A lysine on a helix of the HTH-type transcriptional regulator Xre reaches into the starting antibody Fv, where it meets acidic and hydrophobic side chains at once. Every structure and binding outcome described here is a computer prediction, and none has been measured.

Target sequence: MYTQRLKELRKQHHLSQEELANILHCSQRAYSHWENGVRHLPIDMLIALAQYYHISTDYILGLSDEGYIYLYGENQGNRYF

Starting antibody: VH: EVQLVESGGGLIQPGGSLRLSCAASGLTVSNYWMSWVRQAPGKGLEWVSVIEINGSTYYADSVKGRFTISRDNSKNTLYLQMNSLRAEDTAVYYCARTLLGLDSWGQGTLVTVSS VL: DIQMTQSPSSLSASVGDRVTITCQASQDIDDFLNWYQQKPGKAPKLLIYDANTLETGVPSRFSGSGSGTDFTFTISSLQPEDIATYYCQQDRNDRYTFGQGTRLEIK

Co-folded model of the target and the binder:
């Protein structure tokens, strides 16, 4: 379940739900509903989280344990799709 | 099953250097934030260092500039390079996975720094 | 660095007693507070994360509460296997800190 992965990523980056919601330009209540599974995470928020954390959407979704991945052709670190 | 096994501890003179290793099985070290935590004999727990998934590192003030955390992904191993060792660095050193809290720990390796 | 102060430093209780340990942070740490159990000669074990969430496999007699600066760890009915030292730990930032520990003994 991606809700556990959302909590893991947020806590590891030392963010309150309010702090992360501010970064994502959404309300704290909306973010809380996604993290707790009350509402489905919108795809545009999944993309924003992947870009913010610099991590793959598969990792956020819990489909992969490959945590570090590149978005949009990042050349440093030698990892591309 | 997740297992973390520390090694490389021993007796060393003040000013010496030592490298600790933490071999992991059941998890891939590069997929998680990984920490070192130490415990002086008869004392409490003291966090030492963390390496994040992206490779960023952070250190306790007591060890900054002297210790270096690193990993070798091909060997699935976490390291702690300890330089300029002091008597107050004497402790059991644990490696741990950092997830929601420090949720997996090794059994520790003893480092003794004395003349 | 954020200082974590535990109380008491040690305590004794009987099997079946309710045991309470407190932890105070030197600044607001929201819910970034974890509790660990360490039995003699063993590595620490995570019991509670996010102030009040039990780690998988941890008995329900253990619980945590609090937010901000004041946190409480409770064992609702003490068991003989609960002899250990208990630590709180903050992960509000990248420079984690632990409380001094609370040694729990059974009368």

Antibody residues are marked HC (heavy chain) or LC (light chain) and numbered sequentially along each chain; unmarked residues are the target's. The lysine is Lys11, which contacts LC Asp31, LC Asp50, LC Phe32 and HC Leu100. Nearby, His14 hydrogen-bonds to the backbone of CDR-L3, while CDR-H1 and CDR-H2 reach the target loop from Asp65 to Tyr68. Each mutant is built on the best design so far, initially this one.

The first mutant combines HC W33L and LC D50W. HC Trp33 rests against Gln12 and His13, and LC Asp50 forms salt bridges with Lys7 and Lys11. In the prediction, the pair greatly underperforms the starting design. No reliable complex emerges; lost charge pairing, lost aromatic surface or both could be responsible.

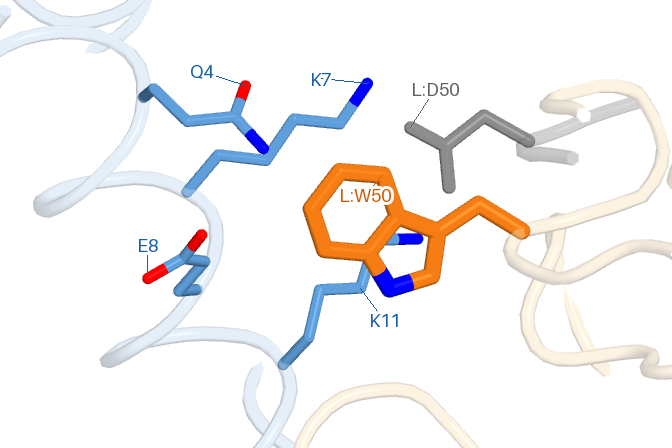
LC D50W is shown with Lys7, Glu8 and Lys11, with the old side chain gray, the new one orange and target residues blue. Throughout, dashed lines are the polar contacts of just the one model drawn; the text follows the consensus of the predictions, so the two can differ.

LC D30W and LC R92F replace an aspartate that grazes Ser16 and an arginine that pairs with Glu19 and hydrogen-bonds to the His14 backbone. The model expects binding to fall sharply. It cannot place the antibody with confidence. Phenylalanine can make neither of the arginine's polar contacts, though the bulky tryptophan may also contribute.

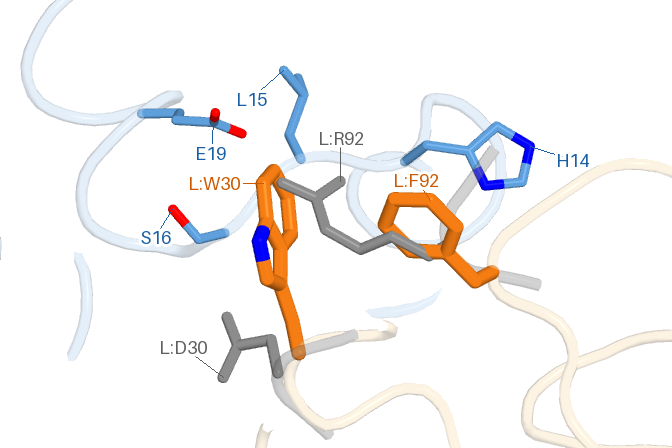
LC R92F and LC D30W appear with His14, Ser16 and Glu19.

HC N31K and HC L99G alter an asparagine bonded to the backbone of Asp65 and Gly67, and a leucine lying against Glu8. These replacements greatly reduce predicted affinity. Without a dependable structure, the effect of the longer, charged lysine cannot be separated from that of the glycine.

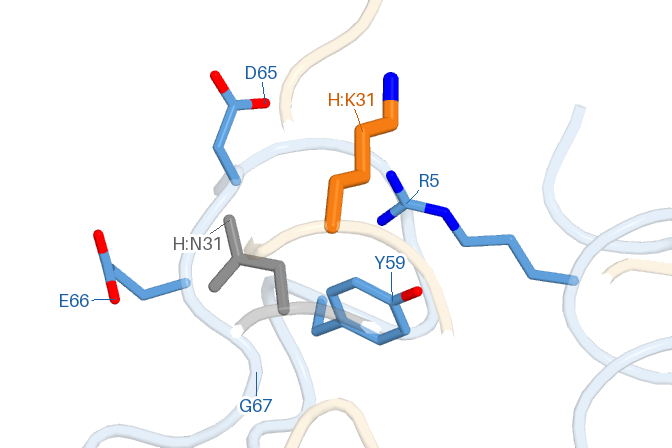
HC N31K appears with Arg5, Tyr59, Asp65 and Gly67.

LC E55Q neutralizes a CDR-L2 glutamate that has no stable target contact. The predicted call is essentially unchanged binding, and the replacement is not kept. The glutamine also stays clear of the target, which fits the result, although HC Ile53 gains contact with Tyr59.

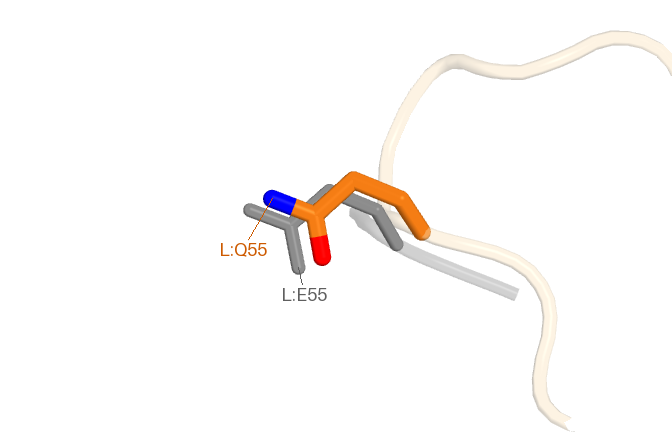
LC E55Q is shown with no target residue near enough to draw.

LC F32L and LC R92K change the ring that lies against Lys11, His14, Leu15 and Ser16, and the arginine paired with Glu19. By the model's estimate, they impair binding severely. The bound arrangement becomes uncertain. Hydrophobicity and charge are both preserved, so shape or hydrogen-bond geometry probably matters at one or both positions.

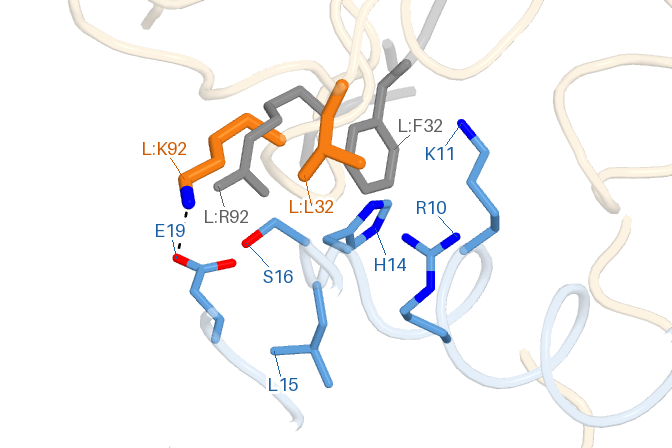
LC F32L and LC R92K appear with Lys11, His14 and Glu19.

LC F32H changes that same CDR-L1 ring alone. This mutant is predicted to fall far short of the best design so far. Its contacts cannot be trusted, but histidine is smaller and more polar, and may cover the hydrocarbon stem of Lys11 less well.

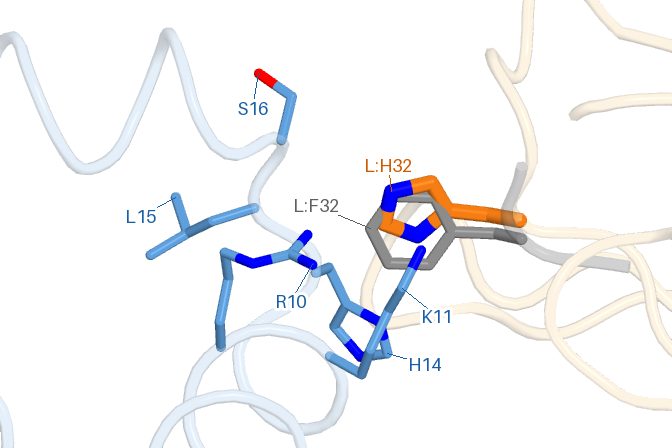
LC F32H appears with Lys11, His14, Leu15 and Ser16.

HC N31S and HC L100E shorten the asparagine facing Asp65 and Gly67 and replace the CDR-H3 leucine nestled against Lys7, Glu8 and Lys11. Binding is expected to drop steeply. The model settles on no clear complex. Serine may not reach the target backbone, and glutamate may be repelled by Glu8 despite the neighboring lysines.

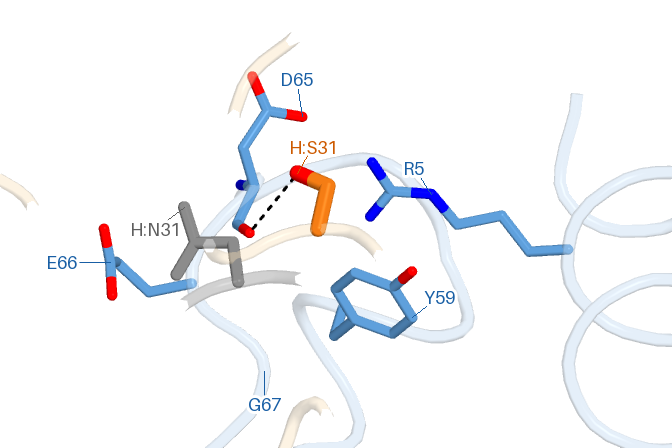
HC N31S appears with Tyr59, Asp65 and Gly67.

HC W33F and HC L100V trim the ring on Gln12 and His13 and the leucine on the Lys11 helix. The replacements reduce computed affinity. The geometry is uncertain, but smaller hydrophobic side chains plausibly leave gaps against the helix.

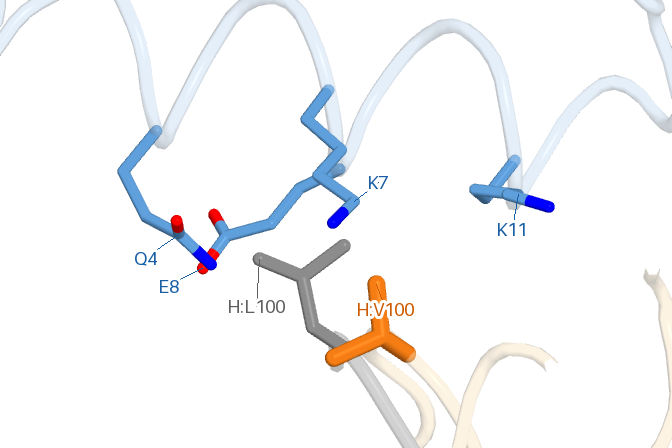
HC L100V appears with Gln4, Lys7, Glu8 and Lys11.

LC D31N alters the CDR-L1 aspartate that holds Lys11 through a salt bridge and a hydrogen bond from its own backbone. The prediction is weaker binding. No trustworthy pose results, but asparagine keeps roughly the same shape, which points to the missing charge.

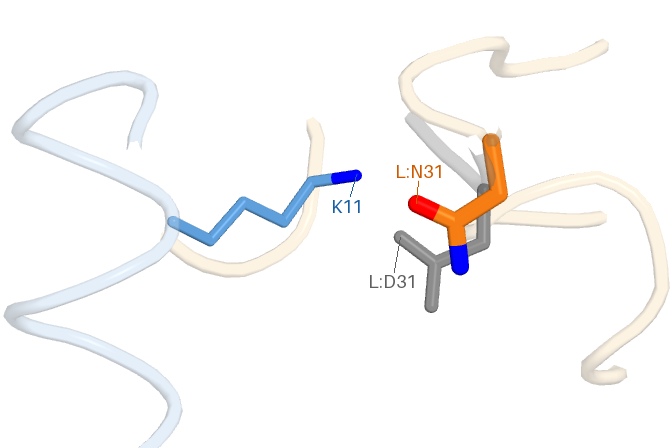
LC D31N appears with Lys11.

HC W33F returns with HC L100K, again changing the residues that cover the helix from Lys7 to His13. The model suggests that this badly impairs binding. It offers no firm contacts to inspect. The drop exceeds that with valine at HC position 100, perhaps because lysine brings positive charge close to Lys7 and Lys11.

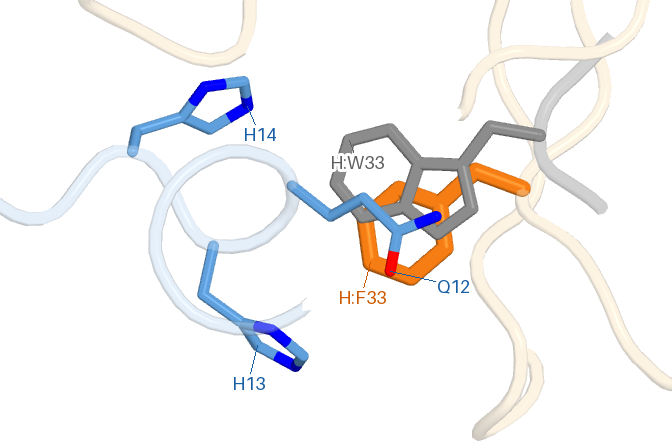
HC W33F appears with Gln12, His13 and His14.

HC N54R and LC F32V replace a CDR-H2 asparagine touching Tyr68 and the ring beside Lys11. The pair is predicted to trail the best design so far, still the starting one, by a wide margin. Its placement is unresolved. Losing the ring would fit the earlier LC Phe32 mutants, though the arginine may add its own cost.

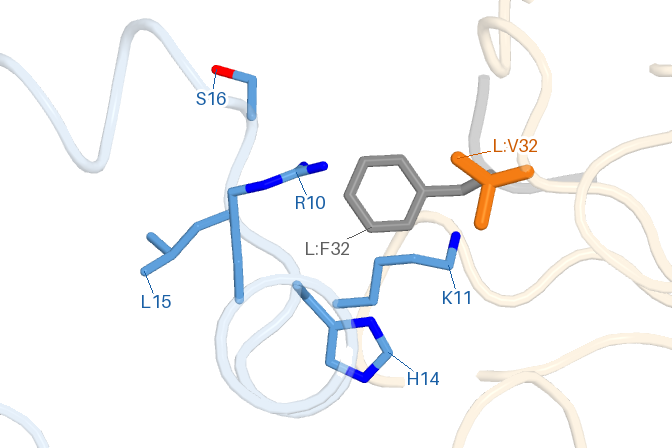
LC F32V appears with Lys11, His14, Leu15 and Ser16.

HC L99G and HC L102F change two CDR-H3 leucines, the first against Glu8 and the second without lasting target contact. The model expects binding to rise, and both are carried forward. The glycine only brushes Gln12, and the phenylalanine stays off the target. HC Ile53 gains Tyr59, while HC Asn31 loses its bond to Asp65, HC Leu100 its contact with Lys7, and LC Asp94 its backbone bond to His14. These contacts do not explain the gain; the loop may simply sit more favorably. Since HC L99G also appeared with HC N31K, that earlier loss evidently depended on its company.

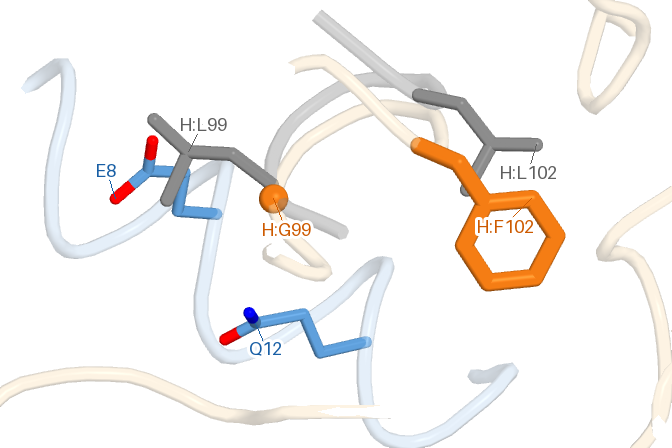
HC L99G and HC L102F appear with Glu8 and Gln12.

LC D30N and LC D31Y remove the acids that skim Ser16 and pair with Lys11, respectively. The replacements strongly reduce predicted affinity. The antibody shifts: the asparagine still skims Ser16, while the tyrosine leans on Ser16 and hydrogen-bonds to Arg10 and the Gln17 backbone. The salt bridges from LC position 31 to Lys11 and from LC Asp50 to Lys7 are gone, and the new contacts apparently cannot compensate.

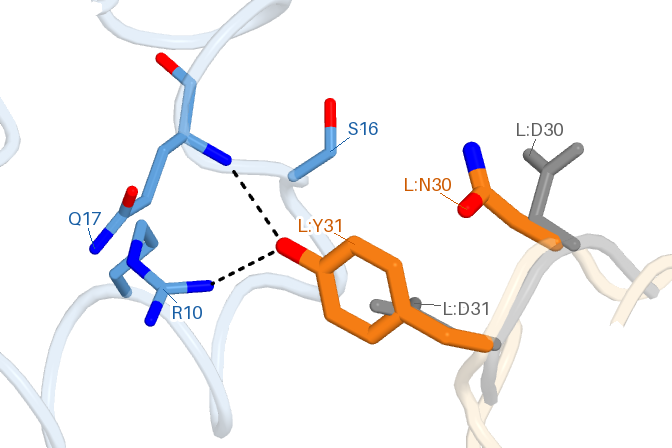
LC D31Y and LC D30N appear with Arg10, Ser16 and Gln17, with the old binder laid onto the new pose.

LC D31A removes only the acid paired with Lys11. The predicted call is much weaker binding. Alanine makes no lasting contact; Lys11 picks up LC Asp91 instead, and HC Asp103 comes close to the like-charged Glu8. Together with the asparagine and tyrosine mutants, this argues for a negative charge at LC position 31.

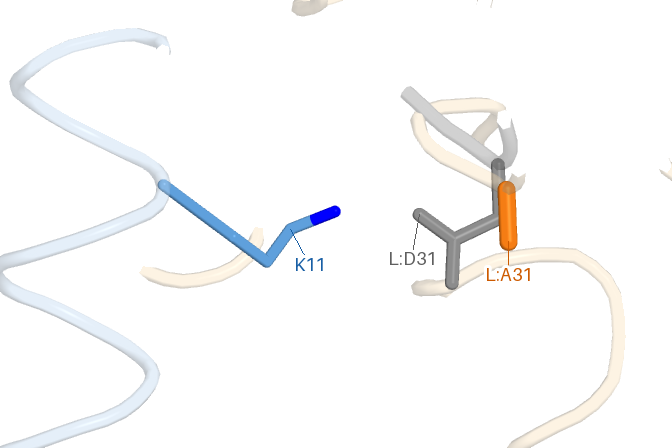
LC D31A appears with Lys11.

LC D50V and LC Y96H replace the acid bridging Lys7 and Lys11 and a CDR-L3 tyrosine that now both touches and hydrogen-bonds to His14. According to the model, they greatly impair binding. No convincing complex forms, and either the lost salt bridges or poorer support for His14 could account for it.

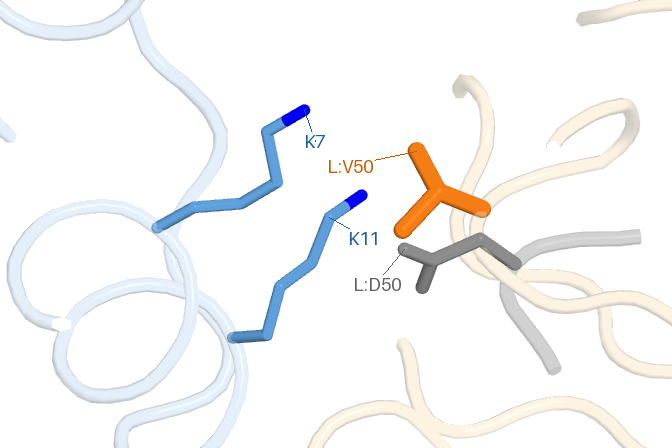
LC D50V appears with Lys7 and Lys11.

LC D30E and LC E55Q lengthen the acid grazing Ser16 and neutralize the glutamate outside the interface. The pair is predicted to outperform the best design so far, and both are kept. The contacts are unchanged and offer no explanation. LC E55Q alone was neutral, which hints at LC D30E or the combination, but that comparison used a different CDR-H3.

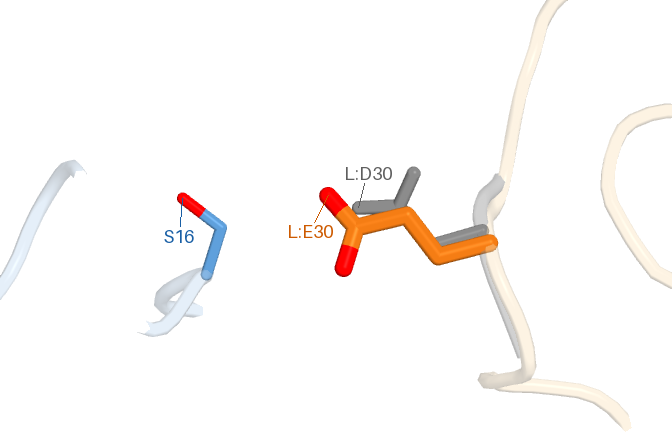
LC D30E appears with Ser16.

LC D50E lengthens the CDR-L2 acid that pairs with Lys7 and Lys11 and rests on the latter. The model expects binding to rise, and the replacement is kept. Glutamate retains both salt bridges and now lies against Lys7 too, although LC Asp31 loses its backbone bond to Lys11. The extra methylene probably lets the same charge fit the lysines more closely.

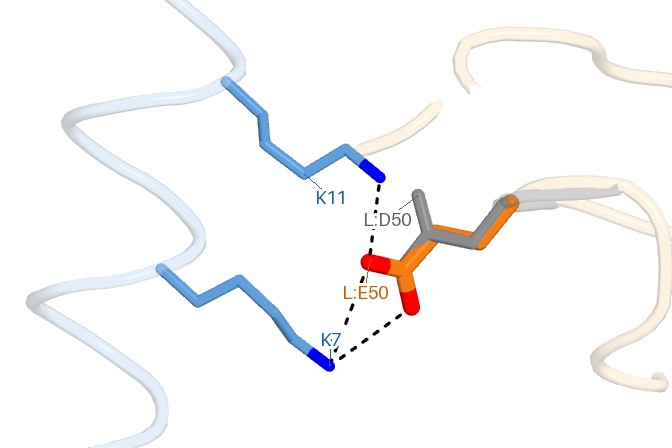
LC D50E appears with Lys7 and Lys11.

LC N93H and LC Y96A change two partners of His14, one bonding through its backbone and the other supplying a ring and a hydrogen bond. These replacements sharply reduce computed affinity. The pose is too uncertain to interpret. Alanine may leave His14 unsupported, but neither replacement was tested alone.

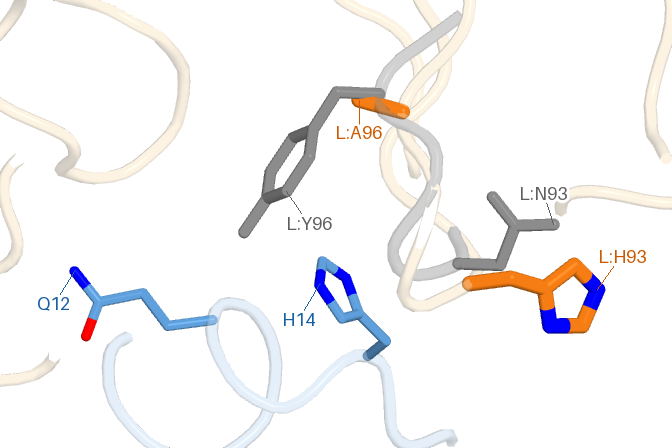
LC Y96A and LC N93H appear with Gln12 and His14.

The best design overall carries HC L99G, HC L102F, LC D30E, LC D50E and LC E55Q. It is predicted to bind far better than the starting antibody, with a confidently modelled interface.

Final sequence: VH: EVQLVESGGGLIQPGGSLRLSCAASGLTVSNYWMSWVRQAPGKGLEWVSVIEINGSTYYADSVKGRFTISRDNSKNTLYLQMNSLRAEDTAVYYCARTGLGFDSWGQGTLVTVSS VL: DIQMTQSPSSLSASVGDRVTITCQASQDIEDFLNWYQQKPGKAPKLLIYEANTLQTGVPSRFSGSGSGTDFTFTISSLQPEDIATYYCQQDRNDRYTFGQGTRLEIK

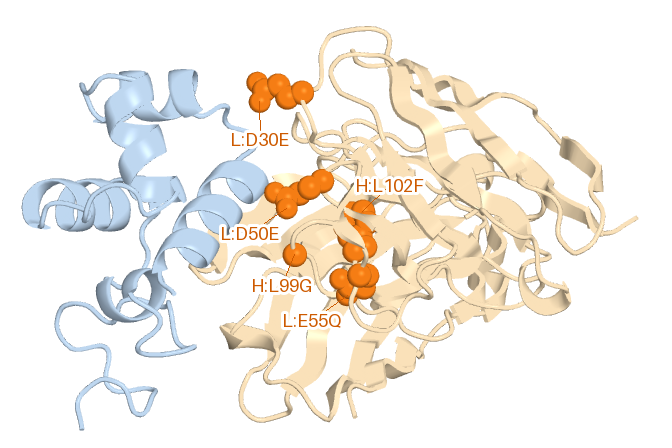
The final complex is shown with the target pale blue, the binder pale orange and the side chains that differ from the start as orange spheres.

Against this target, the predictions favor acids facing the helix lysines: aspartate at LC 31 for Lys11, and glutamate in preference to aspartate at LC 50 for Lys7 and Lys11. They also favor phenylalanine at LC 32 against Lys11. Single replacements support all of these choices.

Paired replacements suggest, less firmly, keeping the large hydrophobic HC Trp33 and HC Leu100 on the helix, LC Tyr96 and the CDR-L3 backbone around His14, LC Arg92 opposite Glu19, and HC Asn31 beside Asp65. At the margins, the model favors HC Gly99 with HC Phe102, and LC Glu30 with LC Gln55, for reasons the contacts do not reveal. The predictions advise against neutralizing the acids at Lys11, shrinking the interface rings, or placing a charge of either sign at HC 100.